Engineering an antibody Fv against HxlR

The target was the bacterial HTH-type transcriptional activator HxlR: MTAHLKQPGEPIAEDCPMRAAMSAIGGKWSLILLYWLDKAPRRFNELQRLVPDISHKVLTEVLRTLEDEALITRTVCGTNVEYAISPHGQSASPLIDAIHDWGQAHLARSMSAQR

The starting Fv, with heavy (H:) and light (L:) chain residues numbered sequentially along each chain, was: VH: QVQLQESGPGLVAPSQSLSITCTVSGFLADFVEFNWVRQPPGKGLEWLGMILTDVQTSYNSALKSRLSISKDNSKSQVFLKMNSLHTDDTARYYCARVKSSALGYWGQGTTVTVSS VL: DIVLTQSPASLSASVGETVTITCRASGNVPNKFAWYQQKQGKSPQLLVYYADKLADGVPSRFSGSGSGTQYSLKINSLQPDDFGSYYCQHNYRSLYTFGGGTKLEIK

Modelled complex:
Amino acid sequence: MTAHLKQPGEPIAEDCPMRAAMSAIGGKWSLILLYWLDKAPRRFNELQRLVPDISHKVLTEVLRTLEDEALITRTVCGTNVEYAISPHGQSASPLIDAIHDWGQAHLARSMSAQR
Amino acid sequence: QVQLQESGPGLVAPSQSLSITCTVSGFLADFVEFNWVRQPPGKGLEWLGMILTDVQTSYNSALKSRLSISKDNSKSQVFLKMNSLHTDDTARYYCARVKSSALGYWGQGTTVTVSS
Amino acid sequence: DIVLTQSPASLSASVGETVTITCRASGNVPNKFAWYQQKQGKSPQLLVYYADKLADGVPSRFSGSGSGTQYSLKINSLQPDDFGSYYCQHNYRSLYTFGGGTKLEIK
Repeated sequence: MTAHLKQPGEPIAEDCPMRAAMSAIGGKWSLILLYWLDKAPRRFNELQRLVPDISHKVLTEVLRTLEDEALITRTVCGTNVEYAISPHGQSASPLIDAIHDWGQAHLARSMSAQR
Repeated sequence: QVQLQESGPGLVAPSQSLSITCTVSGFLADFVEFNWVRQPPGKGLEWLGMILTDVQTSYNSALKSRLSISKDNSKSQVFLKMNSLHTDDTARYYCARVKSSALGYWGQGTTVTVSS
Repeated sequence: DIVLTQSPASLSASVGETVTITCRASGNVPNKFAWYQQKQGKSPQLLVYYADKLADGVPSRFSGSGSGTQYSLKINSLQPDDFGSYYCQHNYRSLYTFGGGTKLEIK
């Protein structure tokens, strides 16, 4: 979904900020990768081990998208490539933590219901 | 209400091993990062290590050869083991839960004295 | 490894004064920087996380600031309950480092 761009005479939709957020971080893997990169810089193979169900191709594509959104940086250090959360991506750290906390409570509710 | 409680041996002889258990309640331990921190009498806080999963651990580099952290999520317990104790290991030992990338919840701590 | 240099090591102040405690990192760190209060005989309590965000229940007279290598905790209008020890701490690459601490005493 694309955020609404202001047209002459057209008011900005009340949900435009939500649409912008979803465009930047709303993909299946985007928040999961940001969670791990928010904890530490990571090489590609480390991210693959942390998220074993993502394909090599999809990981490459999602990392490129996150870099294009300026949420992560890609740095060449000698022969190694390292990904890290950017300063802009760090502004989303409270959101990432809030989503994780909400998910924890959600899982606890589901596990209590099964018992 | 989030609770953490440490239980340890109290007095231990030098060269022996220390085992401390942190029992937690009020949340699922499965998805939460825990840290161990100690404080020698009259001194500051010293980080020992962290555990998120059995394969995602990190340790204070000066103590790494003597430390092991593990957890049993089904029992809501986190464990600290330290080998080859010295009298300098006398301290109050805390477990803490990470929230918002900081140590948001702390146990009361348990005092361990290493003395012959 | 990043080293945190916390200053001053001790500080005497009167109720109602404003004090500032500083913490310098030996290299740039992400804004995963925290401050803790420890009263005599008690466990540490989180005051500030993400360098400038107050933990739940912390009075607004506390404030954190800083980025990169320089971080500060400011306490406005000291109350009797504020005396104790304060520690800075960073979290980077799954490593946690505490500053040496500041003991804040009544003058």

All structures and changes in binding described here were computed by a model, and none was measured.

The first variant changed L:tyrosine 50 to asparagine in CDR-L2. The tyrosine lay against target Ser93 and Pro94 and hydrogen-bonded to the Ser93 backbone and to Asp97. Predicted binding was reduced. Asparagine scarcely reached these residues, suggesting that it was too short to replace the ring and its hydroxyl. The starting design remained the incumbent, the best so far and the parent of the next variant.

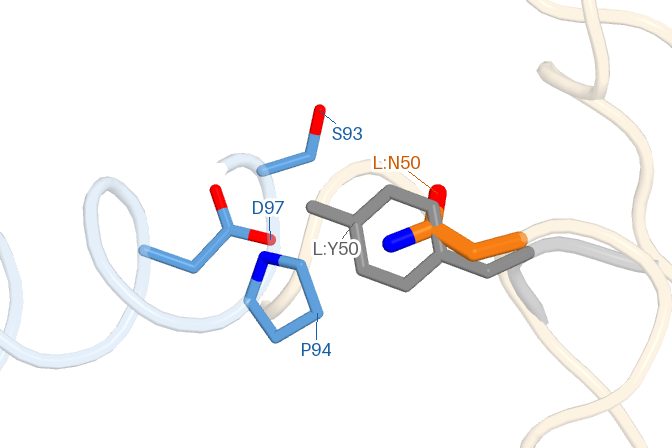
L:tyrosine 50 to asparagine beside target Ser93, Pro94 and Asp97, with the old side chain gray, the new one orange and target residues blue. In every panel, a dashed line is a polar contact in that particular model; only those that persist from model to model count as bonds in the text.

In CDR-H1, H:phenylalanine 31, which rested on target Gln104 and Leu107, was mutated to leucine. This variant ranked lower than the incumbent. Leucine still touched Leu107 and made a backbone hydrogen bond to Gln104, but probably filled the space less well than an aromatic ring.

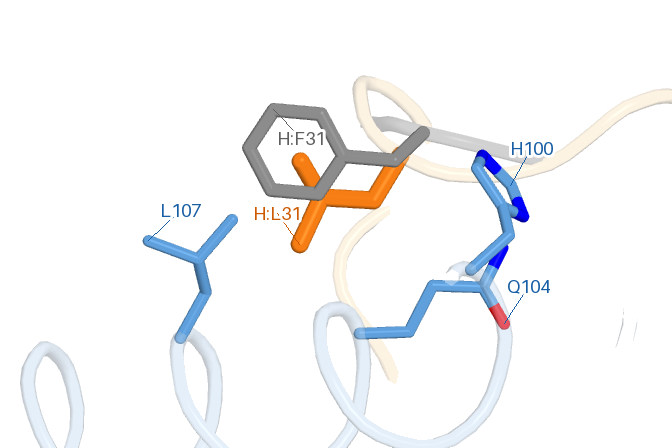
H:phenylalanine 31 to leucine, with target His100, Gln104 and Leu107.

Mutating L:tyrosine 50 to aspartate replaced the ring that contacted target Ser93, Pro94 and Asp97. Predicted affinity decreased, and the complex could not be modelled with confidence. As with asparagine, loss of the ring was a plausible cause, perhaps compounded by a negative charge near Asp97.

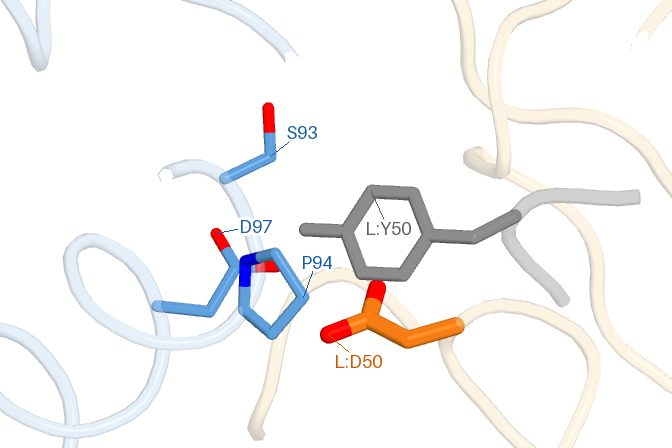
L:tyrosine 50 to aspartate, with target Ser93, Pro94 and Asp97.

The next mutation was H:serine 100 to arginine in CDR-H3, where serine only grazed target Asp97. Predicted binding was essentially unchanged, and serine was retained. Arginine also made only marginal contact, so a nearby opposite charge did not guarantee a salt bridge.

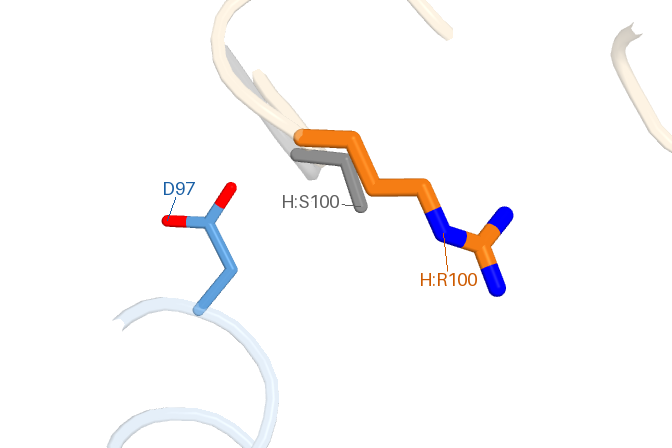
H:serine 100 to arginine, with target Asp97.

H:glutamate 33, a CDR-H1 residue salt-bridged to target Lys39, was changed to aspartate. The variant ranked about level with the incumbent and was not adopted. The bridge survived, suggesting that either acid could supply the charge, while new contacts from H:Asp54 to target Trp36 and Leu50 brought no evident net benefit.

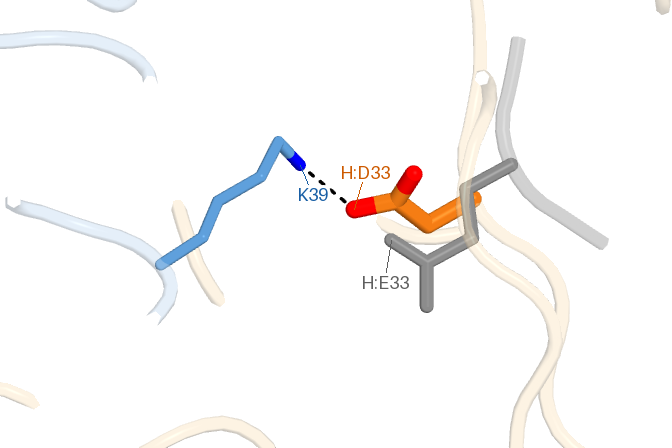
H:glutamate 33 to aspartate, with target Lys39.

In the same loop, H:leucine 28 was mutated to tyrosine. Leucine sat against target Leu107, Ala108 and Met111. The variant was predicted to bind more tightly and became the incumbent. Tyrosine retained the Leu107 and Met111 contacts, and its backbone hydrogen-bonded to target Gln104. Meanwhile H:Phe31 moved from target Gln104 and Leu107 onto Trp36, and the backbones of H:Ser101 and L:Ser94 gained hydrogen bonds to target Asp97 and Lys39, respectively. The benefit may have come from this wider rearrangement as well as from the ring's fit on a hydrophobic helix face.

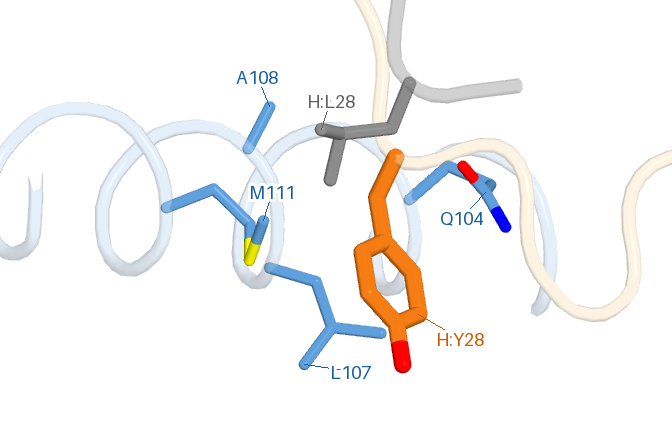
H:leucine 28 to tyrosine, with target Gln104, Leu107, Ala108 and Met111.

In the new incumbent, H:lysine 99 of CDR-H3 leaned against target Asp101. Changing it to arginine left predicted affinity about the same, so lysine stayed. Arginine formed a salt bridge with Asp101, but the cost of stripping water from the charges may have offset their attraction.

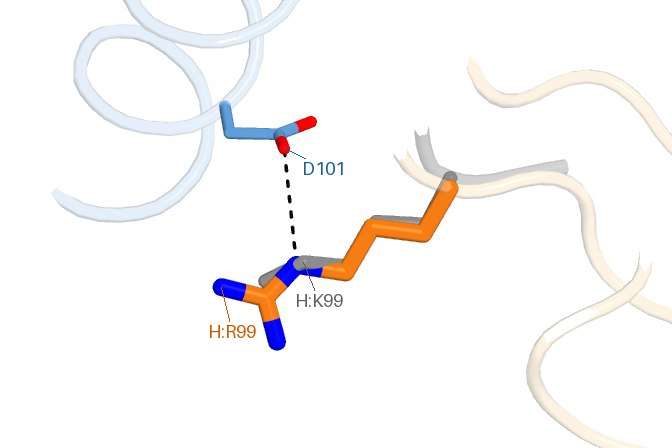
H:lysine 99 to arginine, with target Asp101.

The mutation H:valine 32 to threonine altered a CDR-H1 side chain that touched target Gln104. Predicted binding held steady, and valine was kept. The similarly shaped threonine hydrogen-bonded to Gln104, apparently an even trade for the nonpolar contact.

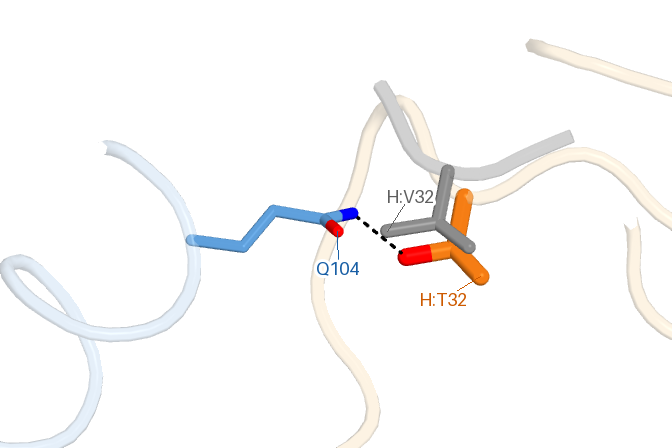
H:valine 32 to threonine, with target Gln104.

H:phenylalanine 31, now against target Trp36 with its backbone hydrogen-bonded to His100, was mutated to tyrosine. The variant ranked alongside the incumbent and was set aside. Both interactions persisted, so the added hydroxyl seemed to contribute little.

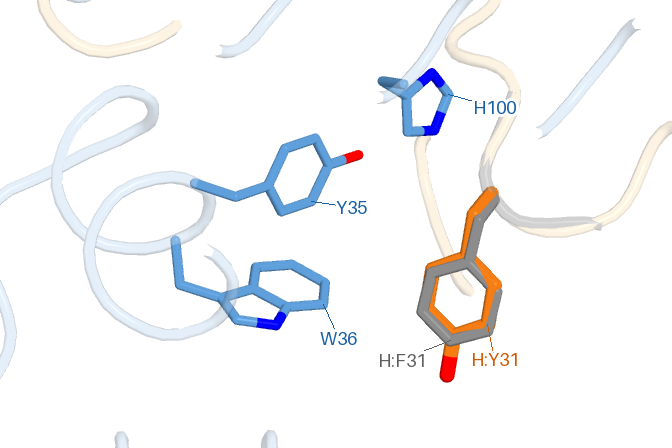
H:phenylalanine 31 to tyrosine, with target Tyr35, Trp36 and His100.

Next came H:tyrosine 28 to proline. The tyrosine covered target Leu107 and Met111 and made a backbone hydrogen bond to Gln104. This variant was predicted to bind more weakly. Proline touched only target Ala108, while H:Phe31 left Trp36 and His100 and returned to Gln104 and Leu107. A small, conformationally restricted residue apparently could not sustain the loop arrangement seen with tyrosine.

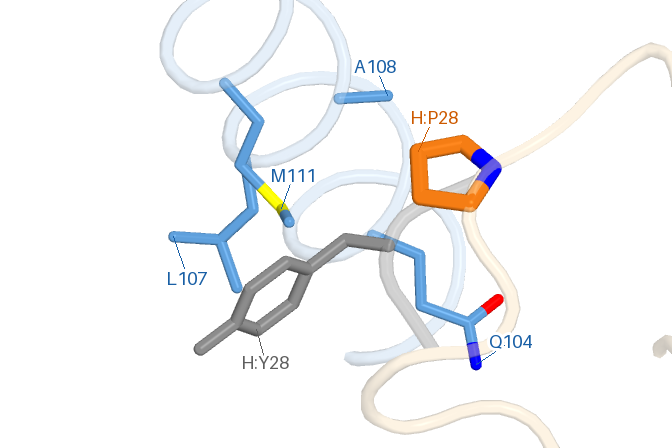
H:tyrosine 28 to proline, with target Gln104, Leu107, Ala108 and Met111.

In CDR-H3, H:serine 101 hydrogen-bonded to target Asp97 through both backbone and side chain. When it was changed to lysine, predicted affinity decreased. Lysine formed salt bridges with target Asp38 and Asp97, but the serine's hydrogen bonds disappeared, as did the contact between H:Phe31 and target Trp36. The long side chain probably disturbed a close fit.

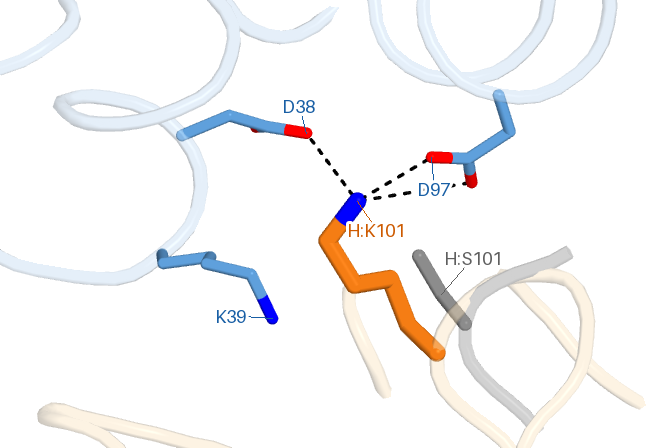
H:serine 101 to lysine, with target Asp38, Lys39 and Asp97.

Changing H:glutamate 33 to histidine replaced the salt-bridge partner of target Lys39. Predicted binding was greatly reduced, and the model found no reliable placement for the Fv. Since aspartate had been tolerated, loss of the negative charge was the likeliest explanation.

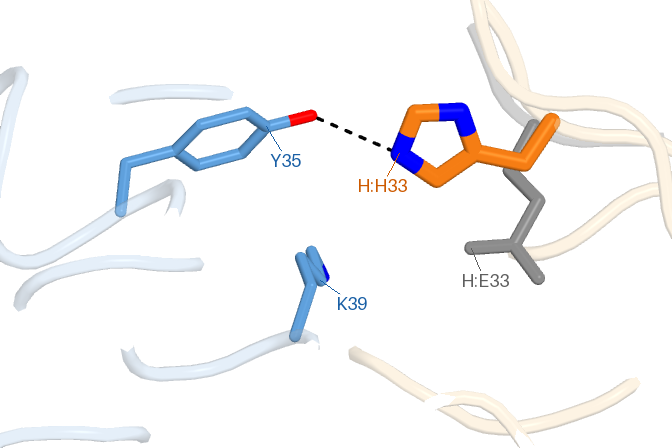
H:glutamate 33 to histidine, with target Tyr35 and Lys39.

H:leucine 52, which nestled against target Tyr35 and Trp36 from CDR-H2, was mutated to proline. The variant ranked lower. Proline made no consistent target contact, and the Fv shifted. H:Phe31 and H:Gln56 both lost target Trp36, although H:Val55 reached it, and H:Gln56 also lost its hydrogen bond to target Arg42. Leucine thus appeared to help seat the heavy chain on this aromatic patch.

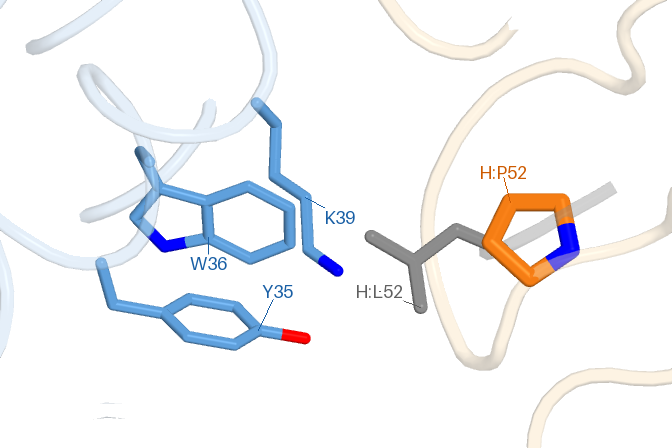
H:leucine 52 to proline, with target Tyr35, Trp36 and Lys39.

In CDR-L3, L:arginine 93, whose only packing partner was target Pro41, was changed to tryptophan. Predicted affinity increased, and the mutation joined H:Tyr28 in the incumbent. The indole spread across target Asp38, Ala40, Pro41, Ala84 and Ile85. Covering this largely nonpolar loop and strand surface probably outweighed the loss of the backbone hydrogen bond from H:Ser101 to target Asp97.

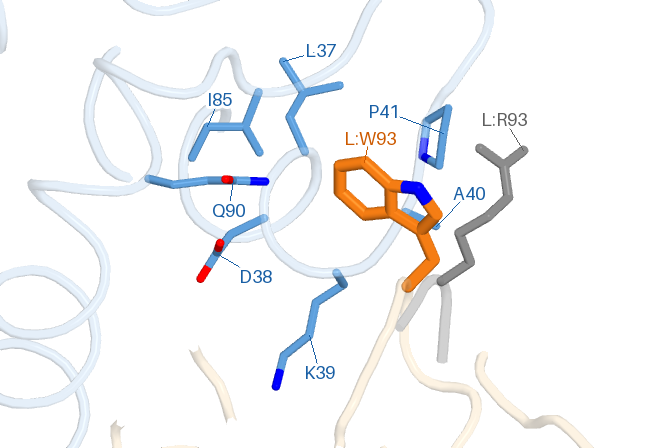
L:arginine 93 to tryptophan, with target Asp38, Lys39, Ala40, Pro41 and Ile85.

H:serine 100, which lay at the edge of contact with target Asp97 and Asp101, was then mutated to methionine. Predicted binding improved, making this variant the incumbent. Methionine settled against target Pro94 and Asp97, and H:Ser101 regained its backbone hydrogen bond. A flexible nonpolar chain seemed able to lie along the helix where neither serine nor, in an earlier background, arginine had done so.

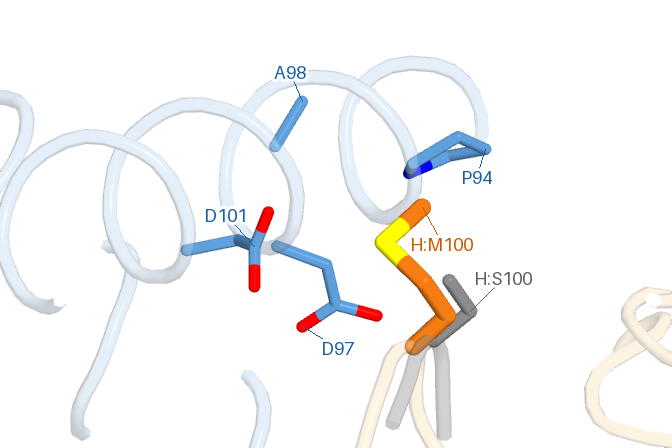
H:serine 100 to methionine, with target Pro94, Asp97, Ala98 and Asp101.

The mutation H:phenylalanine 31 to tyrosine recurred in this background, where phenylalanine still contacted target Trp36 and His100. Predicted binding was again about unchanged, and phenylalanine stayed. Tyrosine preserved both interactions, while L:Trp93 exchanged target Lys39 for Ile85. Either aromatic ring appeared sufficient.

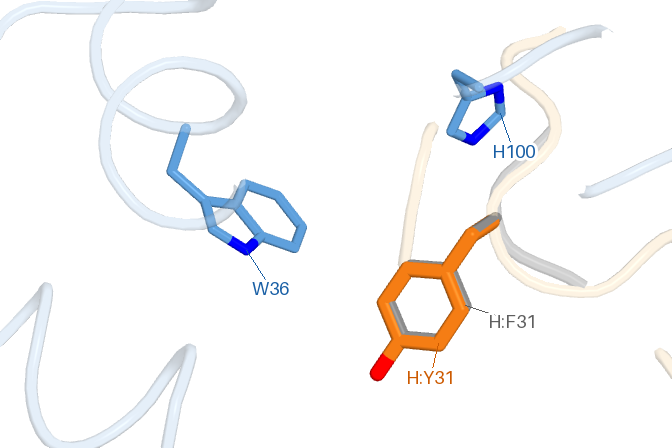
H:phenylalanine 31 to tyrosine, with target Trp36 and His100.

Another variant changed H:serine 101, the hydrogen-bond partner of target Asp97, to aspartate. It was predicted to bind far more weakly. Aspartate formed a salt bridge with target Lys39 but sat close to the like charge of Asp38, and both this position and L:Tyr50 lost their bonds to Asp97. Repulsion probably added to the cost of removing serine, whose small, neutral side chain neither charged replacement had matched.

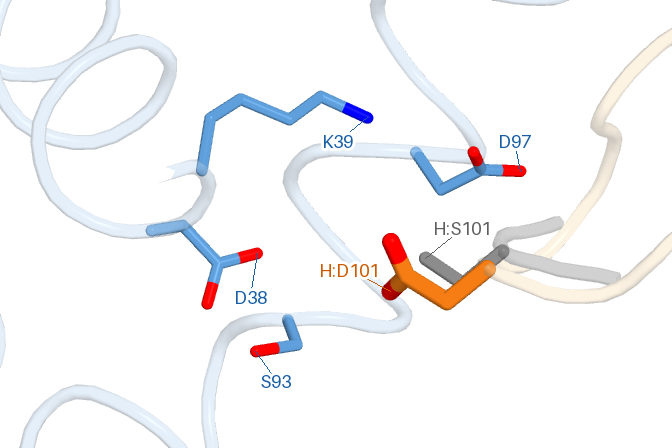
H:serine 101 to aspartate, with target Asp38, Lys39, Ser93 and Asp97.

The best design combined H:leucine 28 to tyrosine, L:arginine 93 to tryptophan and H:serine 100 to methionine. It ranked far higher than the start in predicted binding, although its interface was modelled with only moderate confidence. Its sequence was: VH: QVQLQESGPGLVAPSQSLSITCTVSGFYADFVEFNWVRQPPGKGLEWLGMILTDVQTSYNSALKSRLSISKDNSKSQVFLKMNSLHTDDTARYYCARVKMSALGYWGQGTTVTVSS VL: DIVLTQSPASLSASVGETVTITCRASGNVPNKFAWYQQKQGKSPQLLVYYADKLADGVPSRFSGSGSGTQYSLKINSLQPDDFGSYYCQHNYWSLYTFGGGTKLEIK

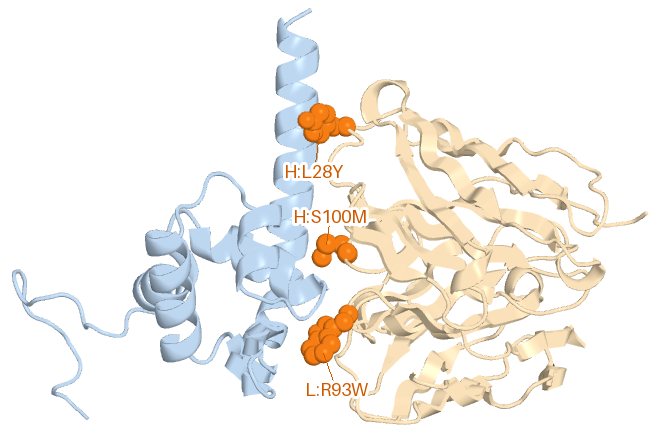
The final complex, with the target pale blue, the binder pale orange and the side chains that differ from the start as orange spheres.

Overall, the predictions favored large aromatic or nonpolar side chains on the target's hydrophobic patches: H:Tyr28 on Leu107 and Met111, L:Trp93 on Ala40, Pro41 and Ala84, and H:Met100 on Pro94. They also favored keeping an aromatic ring at H:31 and leucine at H:52 around target Trp36, and L:Tyr50 against target Ser93, Pro94 and Asp97. The preferred polar partners were an acid at H:33 for target Lys39 and the small hydroxyl side chain of H:Ser101 for target Asp97.

The predictions disfavored proline at H:28 or H:52, short polar residues at L:50, loss of the acid at H:33, and either charge at H:101, especially a negative one beside target Asp38. An added salt bridge or hydrogen bond was not by itself enough to raise predicted affinity, whereas every gain came with a larger side chain lying against nonpolar target surface.